Client: How does an antibody grip a surface where greasy side chains lie among charged ones and backbone groups need hydrogen-bond partners? My target is a PemK/MazF family toxin from an Actinomycetota type II toxin-antitoxin system.

Target sequence: MRGELQWAEFVHDDGTVKRRPVLELSALELTAPFVVPATTTVRGLPSEVSLAGYGVRGVLNTLAAGPIRRDSLVEVIGFVDQPLLDEVCAALAWTTGCR

Starting antibody Fv: VH: QVQLVQSGAEVKKPGSSVKVSCKASGGSYNLDPVGWVRQAPGQGLEWVGSVNTPLRSRNYARKFQGRVTITADKSSNIAYMELTSLRFEDTAVYYCARGGAFSILVAASDDDDDEEVWGQGTTVTVSS VL: QSALTQPPSASGSPGQSVTISCTGTYNFELDDDYLSWYQQHAGKVPKLMIFELNKRPSGVPDRFSGSKSGNTASLTVSGLQAEDEADYYCSSFDTKKLRVVFGGGTKLTVL

Here is the predicted structure of the unmutated complex.
Amino acid sequence: MRGELQWAEFVHDDGTVKRRPVLELSALELTAPFVVPATTTVRGLPSEVSLAGYGVRGVLNTLAAGPIRRDSLVEVIGFVDQPLLDEVCAALAWTTGCR
Amino acid sequence: QVQLVQSGAEVKKPGSSVKVSCKASGGSYNLDPVGWVRQAPGQGLEWVGSVNTPLRSRNYARKFQGRVTITADKSSNIAYMELTSLRFEDTAVYYCARGGAFSILVAASDDDDDEEVWGQGTTVTVSS
Amino acid sequence: QSALTQPPSASGSPGQSVTISCTGTYNFELDDDYLSWYQQHAGKVPKLMIFELNKRPSGVPDRFSGSKSGNTASLTVSGLQAEDEADYYCSSFDTKKLRVVFGGGTKLTVL
Repeated sequence: MRGELQWAEFVHDDGTVKRRPVLELSALELTAPFVVPATTTVRGLPSEVSLAGYGVRGVLNTLAAGPIRRDSLVEVIGFVDQPLLDEVCAALAWTTGCR
Repeated sequence: QVQLVQSGAEVKKPGSSVKVSCKASGGSYNLDPVGWVRQAPGQGLEWVGSVNTPLRSRNYARKFQGRVTITADKSSNIAYMELTSLRFEDTAVYYCARGGAFSILVAASDDDDDEEVWGQGTTVTVSS
Repeated sequence: QSALTQPPSASGSPGQSVTISCTGTYNFELDDDYLSWYQQHAGKVPKLMIFELNKRPSGVPDRFSGSKSGNTASLTVSGLQAEDEADYYCSSFDTKKLRVVFGGGTKLTVL
């Protein structure tokens, strides 16, 4: 659901499974929802949105935003509010040149 | 600069409940994740649970599910851990902590100071 | 019991180096991002010494260092001093269960 922060599973070429947090941004319930991943690598770019207001370390990285299979979303961590979603949309606009 | 000050020691009977408080002072304590860790006499550290109020996220260790409630009140800067149906095995020092490992619901901090702060501990003794 | 296994004790002489291990068991994989070490003196509050595998909080001396090889993390205390005598706990986060995990602890004795 839009505004859900969720664990997403990624399977690497060597068969290891790694979980990364993603924010679901899609307005509709999709089989391939559009998500923005979180990262600890902070570069200070306008494409990044801080999660510090939610007691979470790191940033949402709109440079890595894209669709993900819904069955890769394995656990809900929590929920963000509309002001953060607005920041993410603004960062996406910057990232895509749509500002 | 944040300091966590916990409520005083408690002596409780089996089957009763205890509610331990943890007050933040000395800075902007609001909406950061808070966790609770206990240590029985002569034993190691054991995570009880964590709450992240801004994310509406609550996680409890399996052995405490159904008996523990962790809350945080941003208007007073007080977090609470309530443990019900007390047993002799619940005798322990209970610590609150914020930041650091308790904010790692996603990837870790970017600096050498991750702002992890611990309270002084609250001794809960369950005794007949 | 715990998904993190530590030796119950370790010892060293002043000026020496001591390494304390922490191994993920029961298919628990250690993750660099969530790996922490705590020091606890008797009767005192635990103190964070290492976070994110090898990072030190402000005020922790650089003679405390963390590393990992395979599924075993190590805390190394170099230039051992008498005040380093304490219990040491590793900690991680189980992303599958959304839970914080502590090792059983290692009592470090300075001879």

Consultant: It has to cover the nonpolar patches without stranding the polar groups beside them. All structures and outcomes here are computed, with each change judged from a predicted interface rather than measured. Numbering is sequential along each chain. Antibody residues are marked heavy or light, and the rest are the target's.

Client: Can a variant with heavy N52->R, A107->V and S109->R, plus light L98->N, out-bind the starting design?

Consultant: No, it is predicted to tie, so the start remains the working design. Light N98 swaps packing on W7 and E75 for a hydrogen bond to W7, while heavy position 52 loses its bond to the Y54 backbone. Heavy V107 only grazes the target, and heavy R109 finds no lasting partner. Gains and losses may cancel.

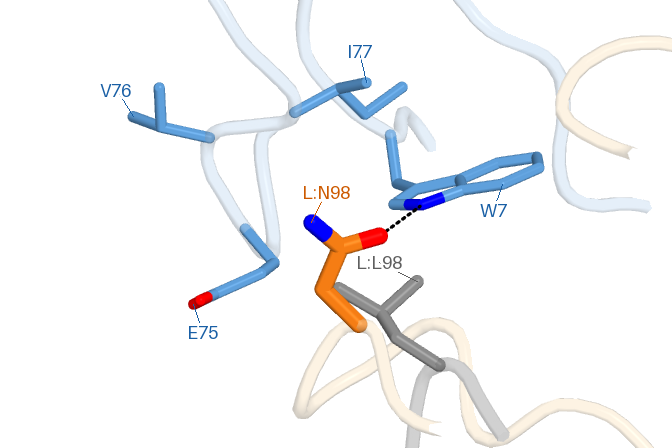
Light L98->N near W7, E75, V76 and I77, with the old side chain gray, the new one orange and the target's residues blue. Throughout, dashed lines are the polar contacts of just the one model drawn; a bond that most other predictions lack is treated as absent in the text.

Client: Does light L98->N alone make the antibody bind better?

Consultant: Yes, predicted binding rises greatly, and this becomes the working design. Where leucine simply rested on W7 and E75, asparagine hydrogen-bonds to W7 and the V76 backbone. An amide can both donate and accept, which probably suits this spot in CDR-L3. Light E29 also gains a salt bridge with R19.

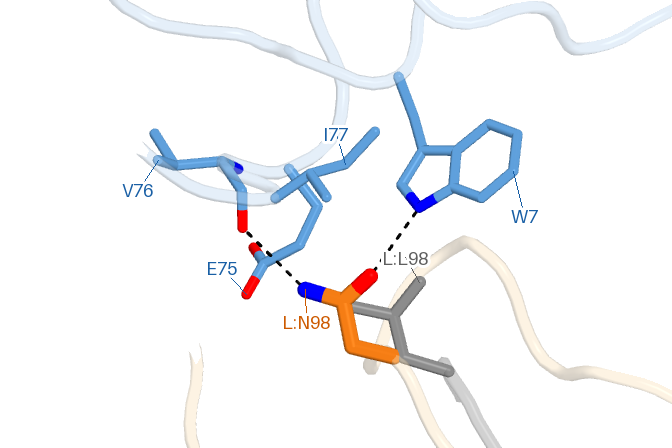
Light L98->N with target residues W7, E75, V76 and I77.

Client: Should I expect light D31->Y to boost binding?

Consultant: No, expect about the same. The CDR-L1 aspartate only brushes K18 and R19, whereas tyrosine lies against R19, as light K96 now does too. That extra packing brings no evident benefit, so the aspartate stays.

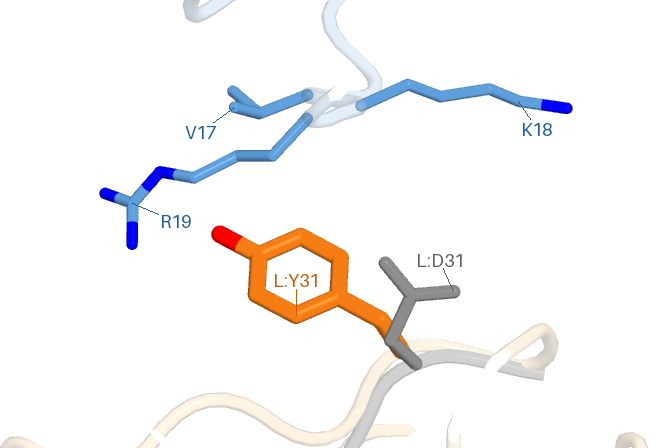
Light D31->Y beside V17, K18 and R19.

Client: True or false: heavy G100->N strengthens binding.

Consultant: False; modelled binding is essentially unchanged. Neither residue at this CDR-H3 position keeps in contact with the target, so the amide seems to have nothing to offer. The glycine stays.

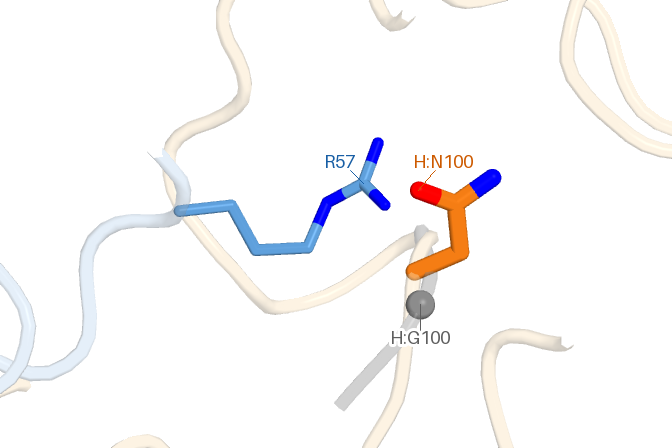
Heavy G100->N, shown with R57.

Client: How would heavy N52->D and D114->E, with light E29->Q and T95->Q, change engagement with the target?

Consultant: They weaken it sharply in the prediction, leaving no reliable bound arrangement. In the working design, heavy N52 bonds to the Y54 backbone, heavy D114 pairs with R57, light E29 pairs with R19, and light T95 sits against W7 and R19. Aspartate lacks asparagine's donor group and glutamine lacks glutamate's charge, but no single culprit can be named.

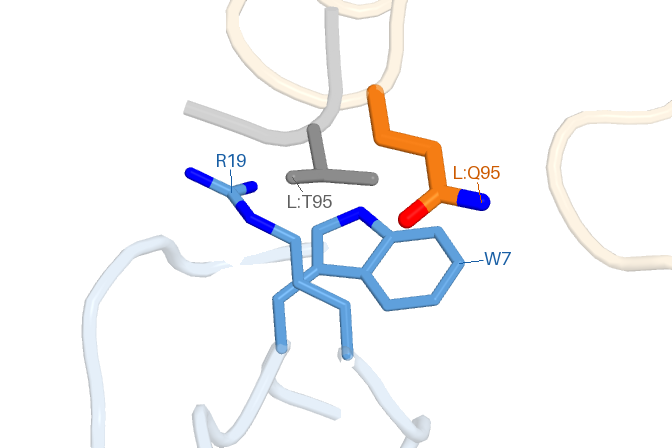
Light T95->Q with W7 and R19.

Client: True or false: heavy R56->M, G100->I and A107->P would boost affinity.

Consultant: False; predicted affinity goes down. Heavy M56 leans on F79 as the arginine did, heavy I100 stays clear of the target, and heavy P107 only skims T40 and R57. Light K96 gains packing on R19. These contacts don't explain the decline.

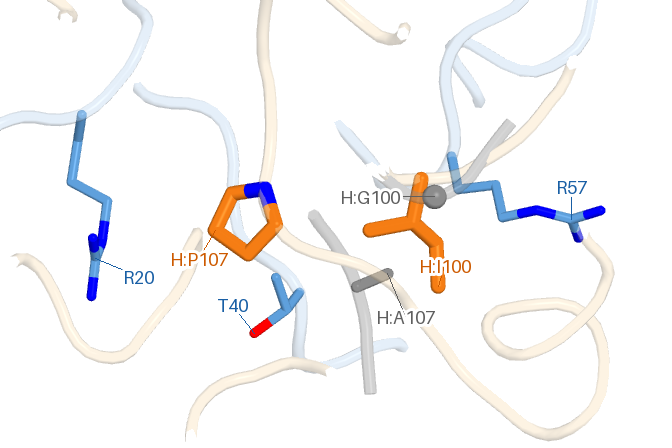
Heavy A107->P and G100->I with R20, T40 and R57.

Client: Can the heavy D114->Y variant out-bind the working design?

Consultant: No, the two come out level in the prediction. Aspartate packs against R57 and forms a salt bridge with it, while tyrosine hardly reaches it. That ion pair therefore looks dispensable here, though the substitution earns no place.

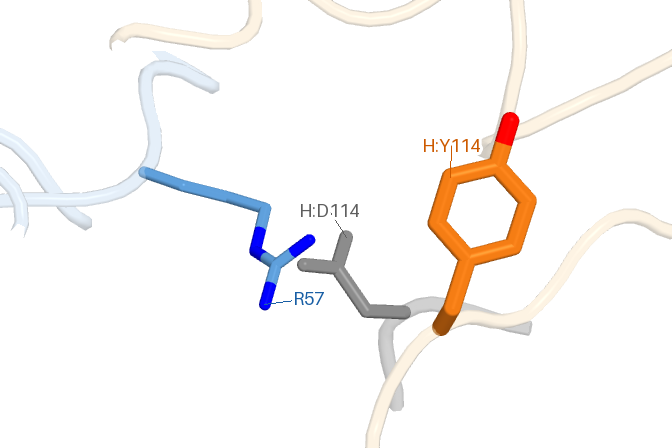
Heavy D114->Y near R57, with the old binder laid onto the new pose.

Client: Do heavy P54->D, I104->D, L105->F and D114->E improve binding?

Consultant: No, predicted binding is far worse, with no trustworthy placement on the target. Heavy P54 had rested on Y54, and heavy I104 on W7 and I77. Putting carboxylates against those largely nonpolar surfaces is plausibly costly, since they must shed water. However, the larger side chains at heavy 105 and 114, both formerly near R57, could contribute.

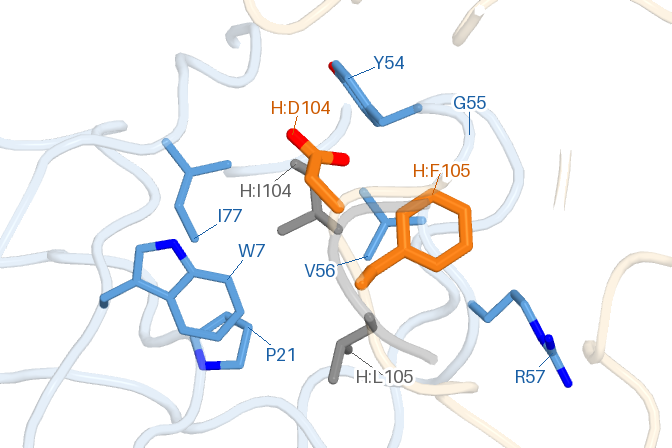
Heavy L105->F and I104->D among W7, P21, Y54, G55, V56, R57 and I77, with the variant laid onto the earlier design's pose.

Client: Should I expect a boost from heavy N52->Q, S57->W and A108->Y, with light T95->I?

Consultant: No, expect a steep decline, again without a dependable complex. Heavy N52 and S57 had bonded to the backbone at Y54 and I77, heavy A108 lay by T40, and light T95 met W7 and R19. Every replacement is bigger, so crowding is a reasonable guess.

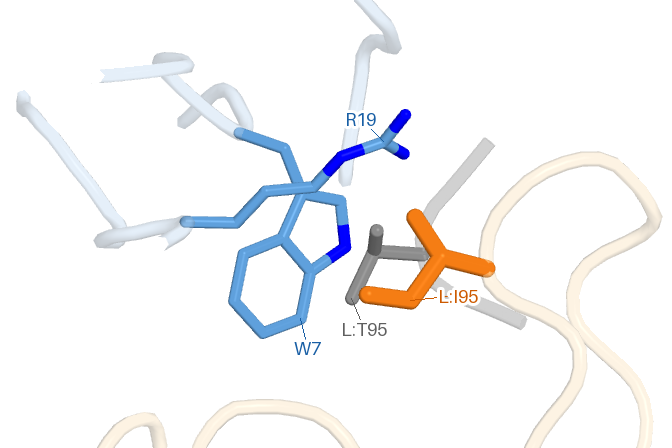
Light T95->I beside W7 and R19.

Client: True or false: heavy R56->M and D114->Y, with light D33->F, strengthen binding.

Consultant: False; computed binding gets much weaker. Heavy M56 scarcely holds F79, heavy Y114 meets R57 without a salt bridge, and light F33 loses the aspartate's faint contact with K18. Light E29 also parts from R19, despite new packing elsewhere. Heavy D114->Y was neutral alone, so suspicion falls on the other substitutions or the combination.

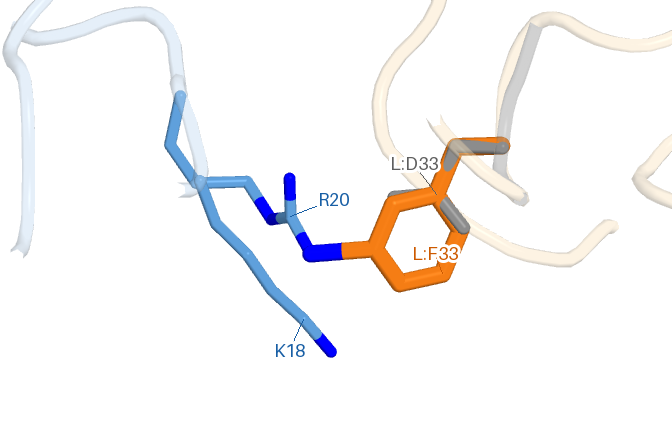
Light D33->F with K18 and R20.

Client: How would heavy S103->L, with light K96->R and N98->L, change engagement?

Consultant: They weaken predicted engagement. Light L98 returns to packing on W7 and E75, giving up the hydrogen bonds to W7 and V76, and the light E29 salt bridge disappears. Light R96 presses on the like-charged R19, and heavy L103 just brushes R57. Undoing the asparagine is the likeliest cause, given its effect alone.

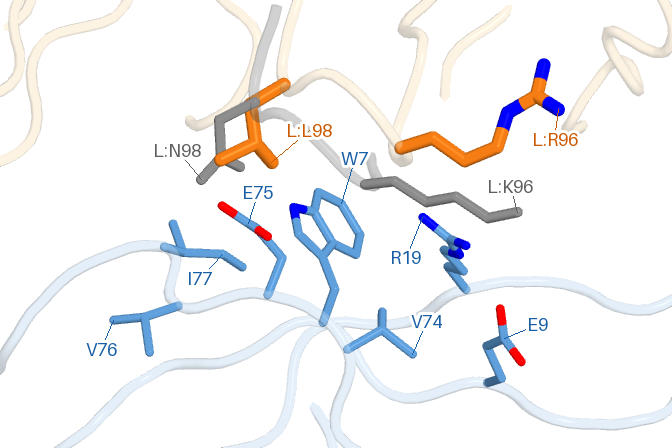
Light N98->L and K96->R with W7, E9, R19, V74, E75, V76 and I77.

Client: True or false: heavy S103->A and V106->I, again with light K96->R and N98->L, would boost affinity.

Consultant: False; modelled affinity falls a long way. Heavy I106 gains packing on T40 and a backbone bond with R57, and heavy A103 grazes G55. But heavy I104 leaves W7 and I77, light position 98 again loses its hydrogen bonds, and light R96 keeps a positive charge by R19. The new contacts apparently cannot make up for this.

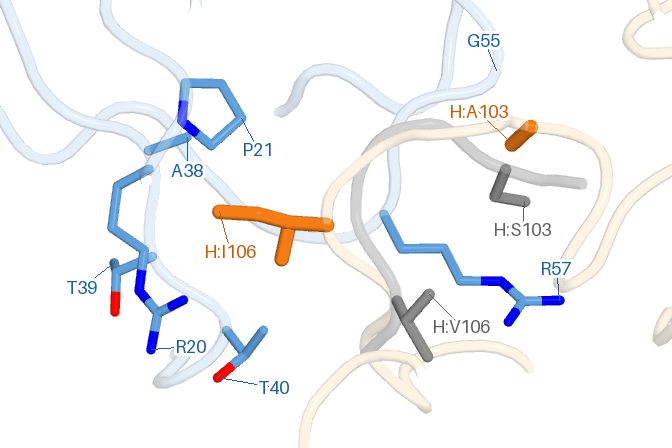
Heavy V106->I and S103->A with R20, P21, A38, T39, T40, G55 and R57.

Client: Can a variant with heavy L105->P and A107->P, plus light K96->S, out-bind the working design?

Consultant: Yes, it is predicted to, and it takes over as the working design. Serine replaces a lysine that sat near the positive R19 and hydrogen-bonds to that arginine, although light E29 loses its salt bridge. Heavy P107, formerly a marginal alanine, packs against R20 and bonds through its backbone to T40. Heavy P105 lightly touches W7 and P21, and heavy I104 adds V56. Relieved repulsion and a stiffer CDR-H3 may both help, but heavy P107 also appeared in a weaker variant, so context matters.

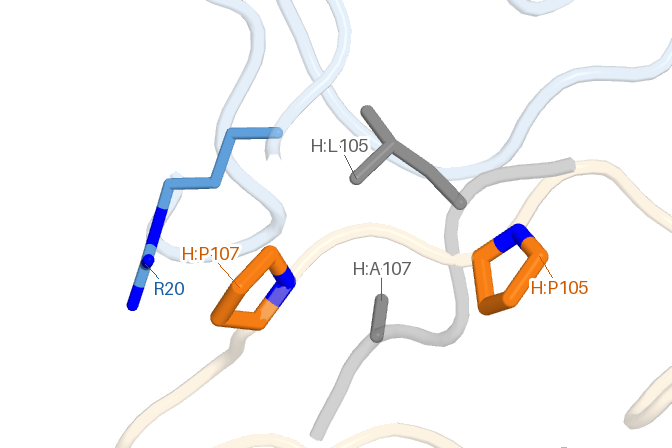
Heavy A107->P and L105->P with R20, the old binder laid onto the new pose.

Client: Does heavy I104->K, with light D31->L and N98->H, make it bind better?

Consultant: No, it is predicted to bind far worse. Lysine abandons the W7, V56 and I77 patch that isoleucine covered, as a charged group might. Light H98 keeps a bond to W7 and meets I77 but loses the V76 backbone. Light L31 makes no stable contact, and the links from light D33 to R20 and light S96 to R19 vanish.

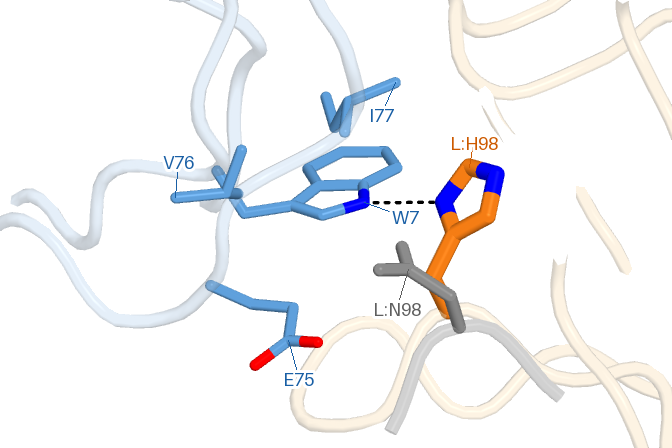
Light N98->H with W7, E75, V76 and I77.

Client: Should I expect heavy N52->W, V106->Y and D111->T, with light F93->H, to boost binding?

Consultant: No, expect a large drop. Heavy W52 keeps the Y54 backbone bond and spreads over G55 and V56, while heavy Y106 trades A38 and T39 for V56 and R57. Meanwhile heavy P33 loses G55, heavy I104 loses V56, and light position 93 lets go of W7. Heavy 111 stays out of contact. The big rings may be displacing useful neighbors.

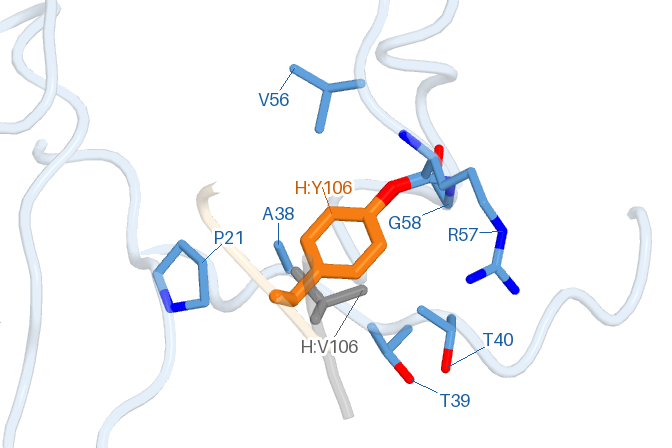
Heavy V106->Y among P21, A38, T39, T40, V56, R57 and G58.

Client: True or false: heavy P33->V and A108->G, with light L30->V and D31->N, strengthen binding.

Consultant: True, predicted binding improves, and all are carried into the working design. Heavy V33 rests on G55 as proline did. Heavy G108 makes a backbone bond to T40, which heavy P107 gives up; glycine's flexibility may allow this. Heavy I104 gains a backbone bond with G55, and CDR-H2 picks up G53 and V80 while releasing G78 and the I77 backbone. Neither light substitution holds the target, and the credit cannot be divided.

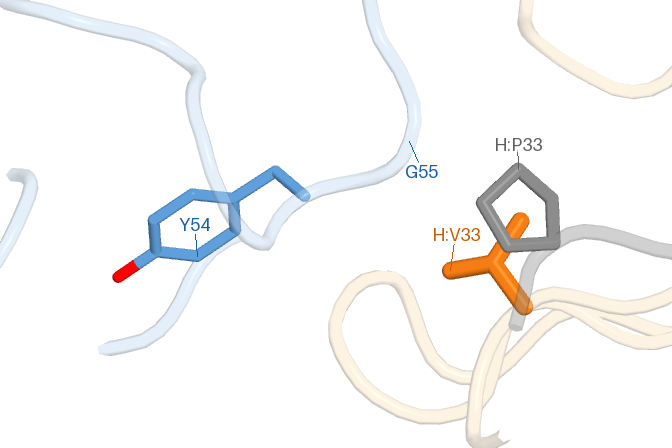
Heavy P33->V beside Y54 and G55.

Client: How would heavy N52->H, I104->L and G108->R change engagement?

Consultant: They weaken it greatly in the model. Heavy H52 retains the Y54 backbone bond and reaches G55, but heavy V33 loses G55. Heavy L104 loses all of isoleucine's packing and its backbone bond, and heavy R108 no longer holds T40. Leucine is just as greasy but branches differently, so shape may matter at heavy 104.

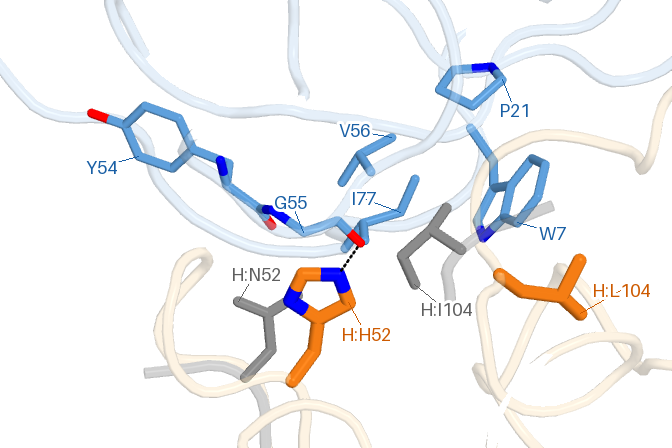
Heavy I104->L and N52->H with W7, P21, Y54, G55, V56 and I77.

Client: True or false: heavy I104->L, P105->G, V106->A and G108->R would boost affinity.

Consultant: False; computed affinity goes down. Heavy L104 keeps only I77, and heavy G105 eases off W7. Heavy A106 gains a backbone bond with R57 but gives up P21, A38, T39 and T40. Heavy R108 trades the T40 bond for packing on R57, and heavy P107 loses R20. The loop seems to fit less closely overall.

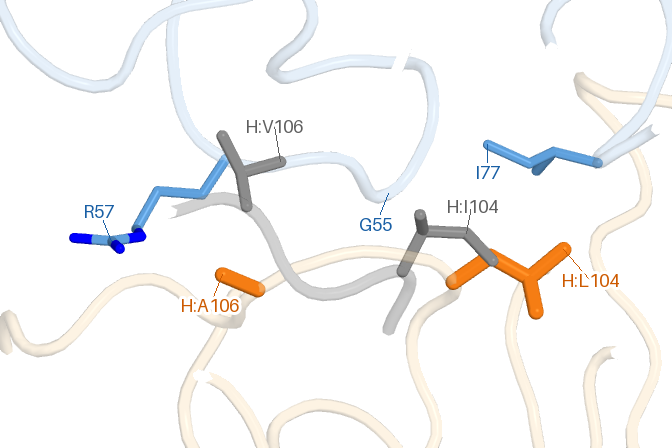
Heavy V106->A and I104->L with G55, R57 and I77, the old binder laid onto the new pose.

Client: Which design comes out best?

Consultant: The one carrying heavy P33->V, L105->P, A107->P and A108->G, with light L30->V, D31->N, K96->S and L98->N. It is predicted to bind far better than the start, with a confidently modelled interface.

Final sequence: VH: QVQLVQSGAEVKKPGSSVKVSCKASGGSYNLDVVGWVRQAPGQGLEWVGSVNTPLRSRNYARKFQGRVTITADKSSNIAYMELTSLRFEDTAVYYCARGGAFSIPVPGSDDDDDEEVWGQGTTVTVSS VL: QSALTQPPSASGSPGQSVTISCTGTYNFEVNDDYLSWYQQHAGKVPKLMIFELNKRPSGVPDRFSGSKSGNTASLTVSGLQAEDEADYYCSSFDTSKNRVVFGGGTKLTVL

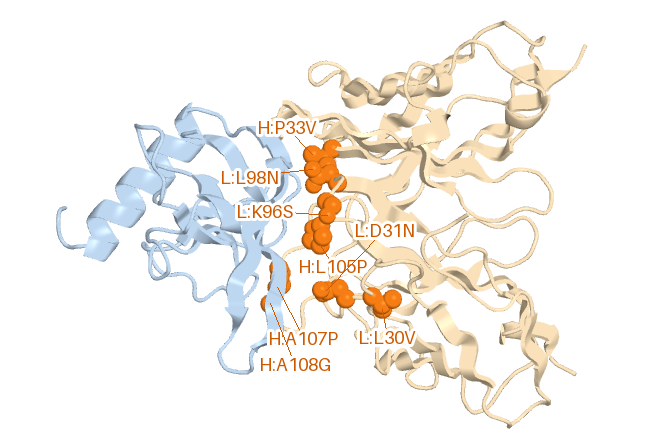
The whole final complex, with the target pale blue, the binder pale orange and side chains that differ from the start as orange spheres.

Client: What does this target want from a binder?

Consultant: Most clearly, the predictions favor asparagine at light 98, bonding to W7 and the V76 backbone. The other preferences are inferred from grouped changes. They favor isoleucine at heavy 104 over W7, V56 and I77, and valine at heavy 106 by P21 and A38 through T40, with prolines on either side and glycine at heavy 108. In CDR-H2, heavy N52 bonds to the Y54 backbone, while heavy P54, L55 and R56 cover Y54, L5 and F79. Light F93 packs against W7, and small hydroxyl side chains at light 95 and 96 meet R19.

Acidic residues pair with K18 and R57, though the salt bridge from heavy 114 proved expendable in the model. The predictions argue against charge at heavy 104, a positive side chain beside R19, leucine at light 98, and bulky replacements at heavy 106 or 108.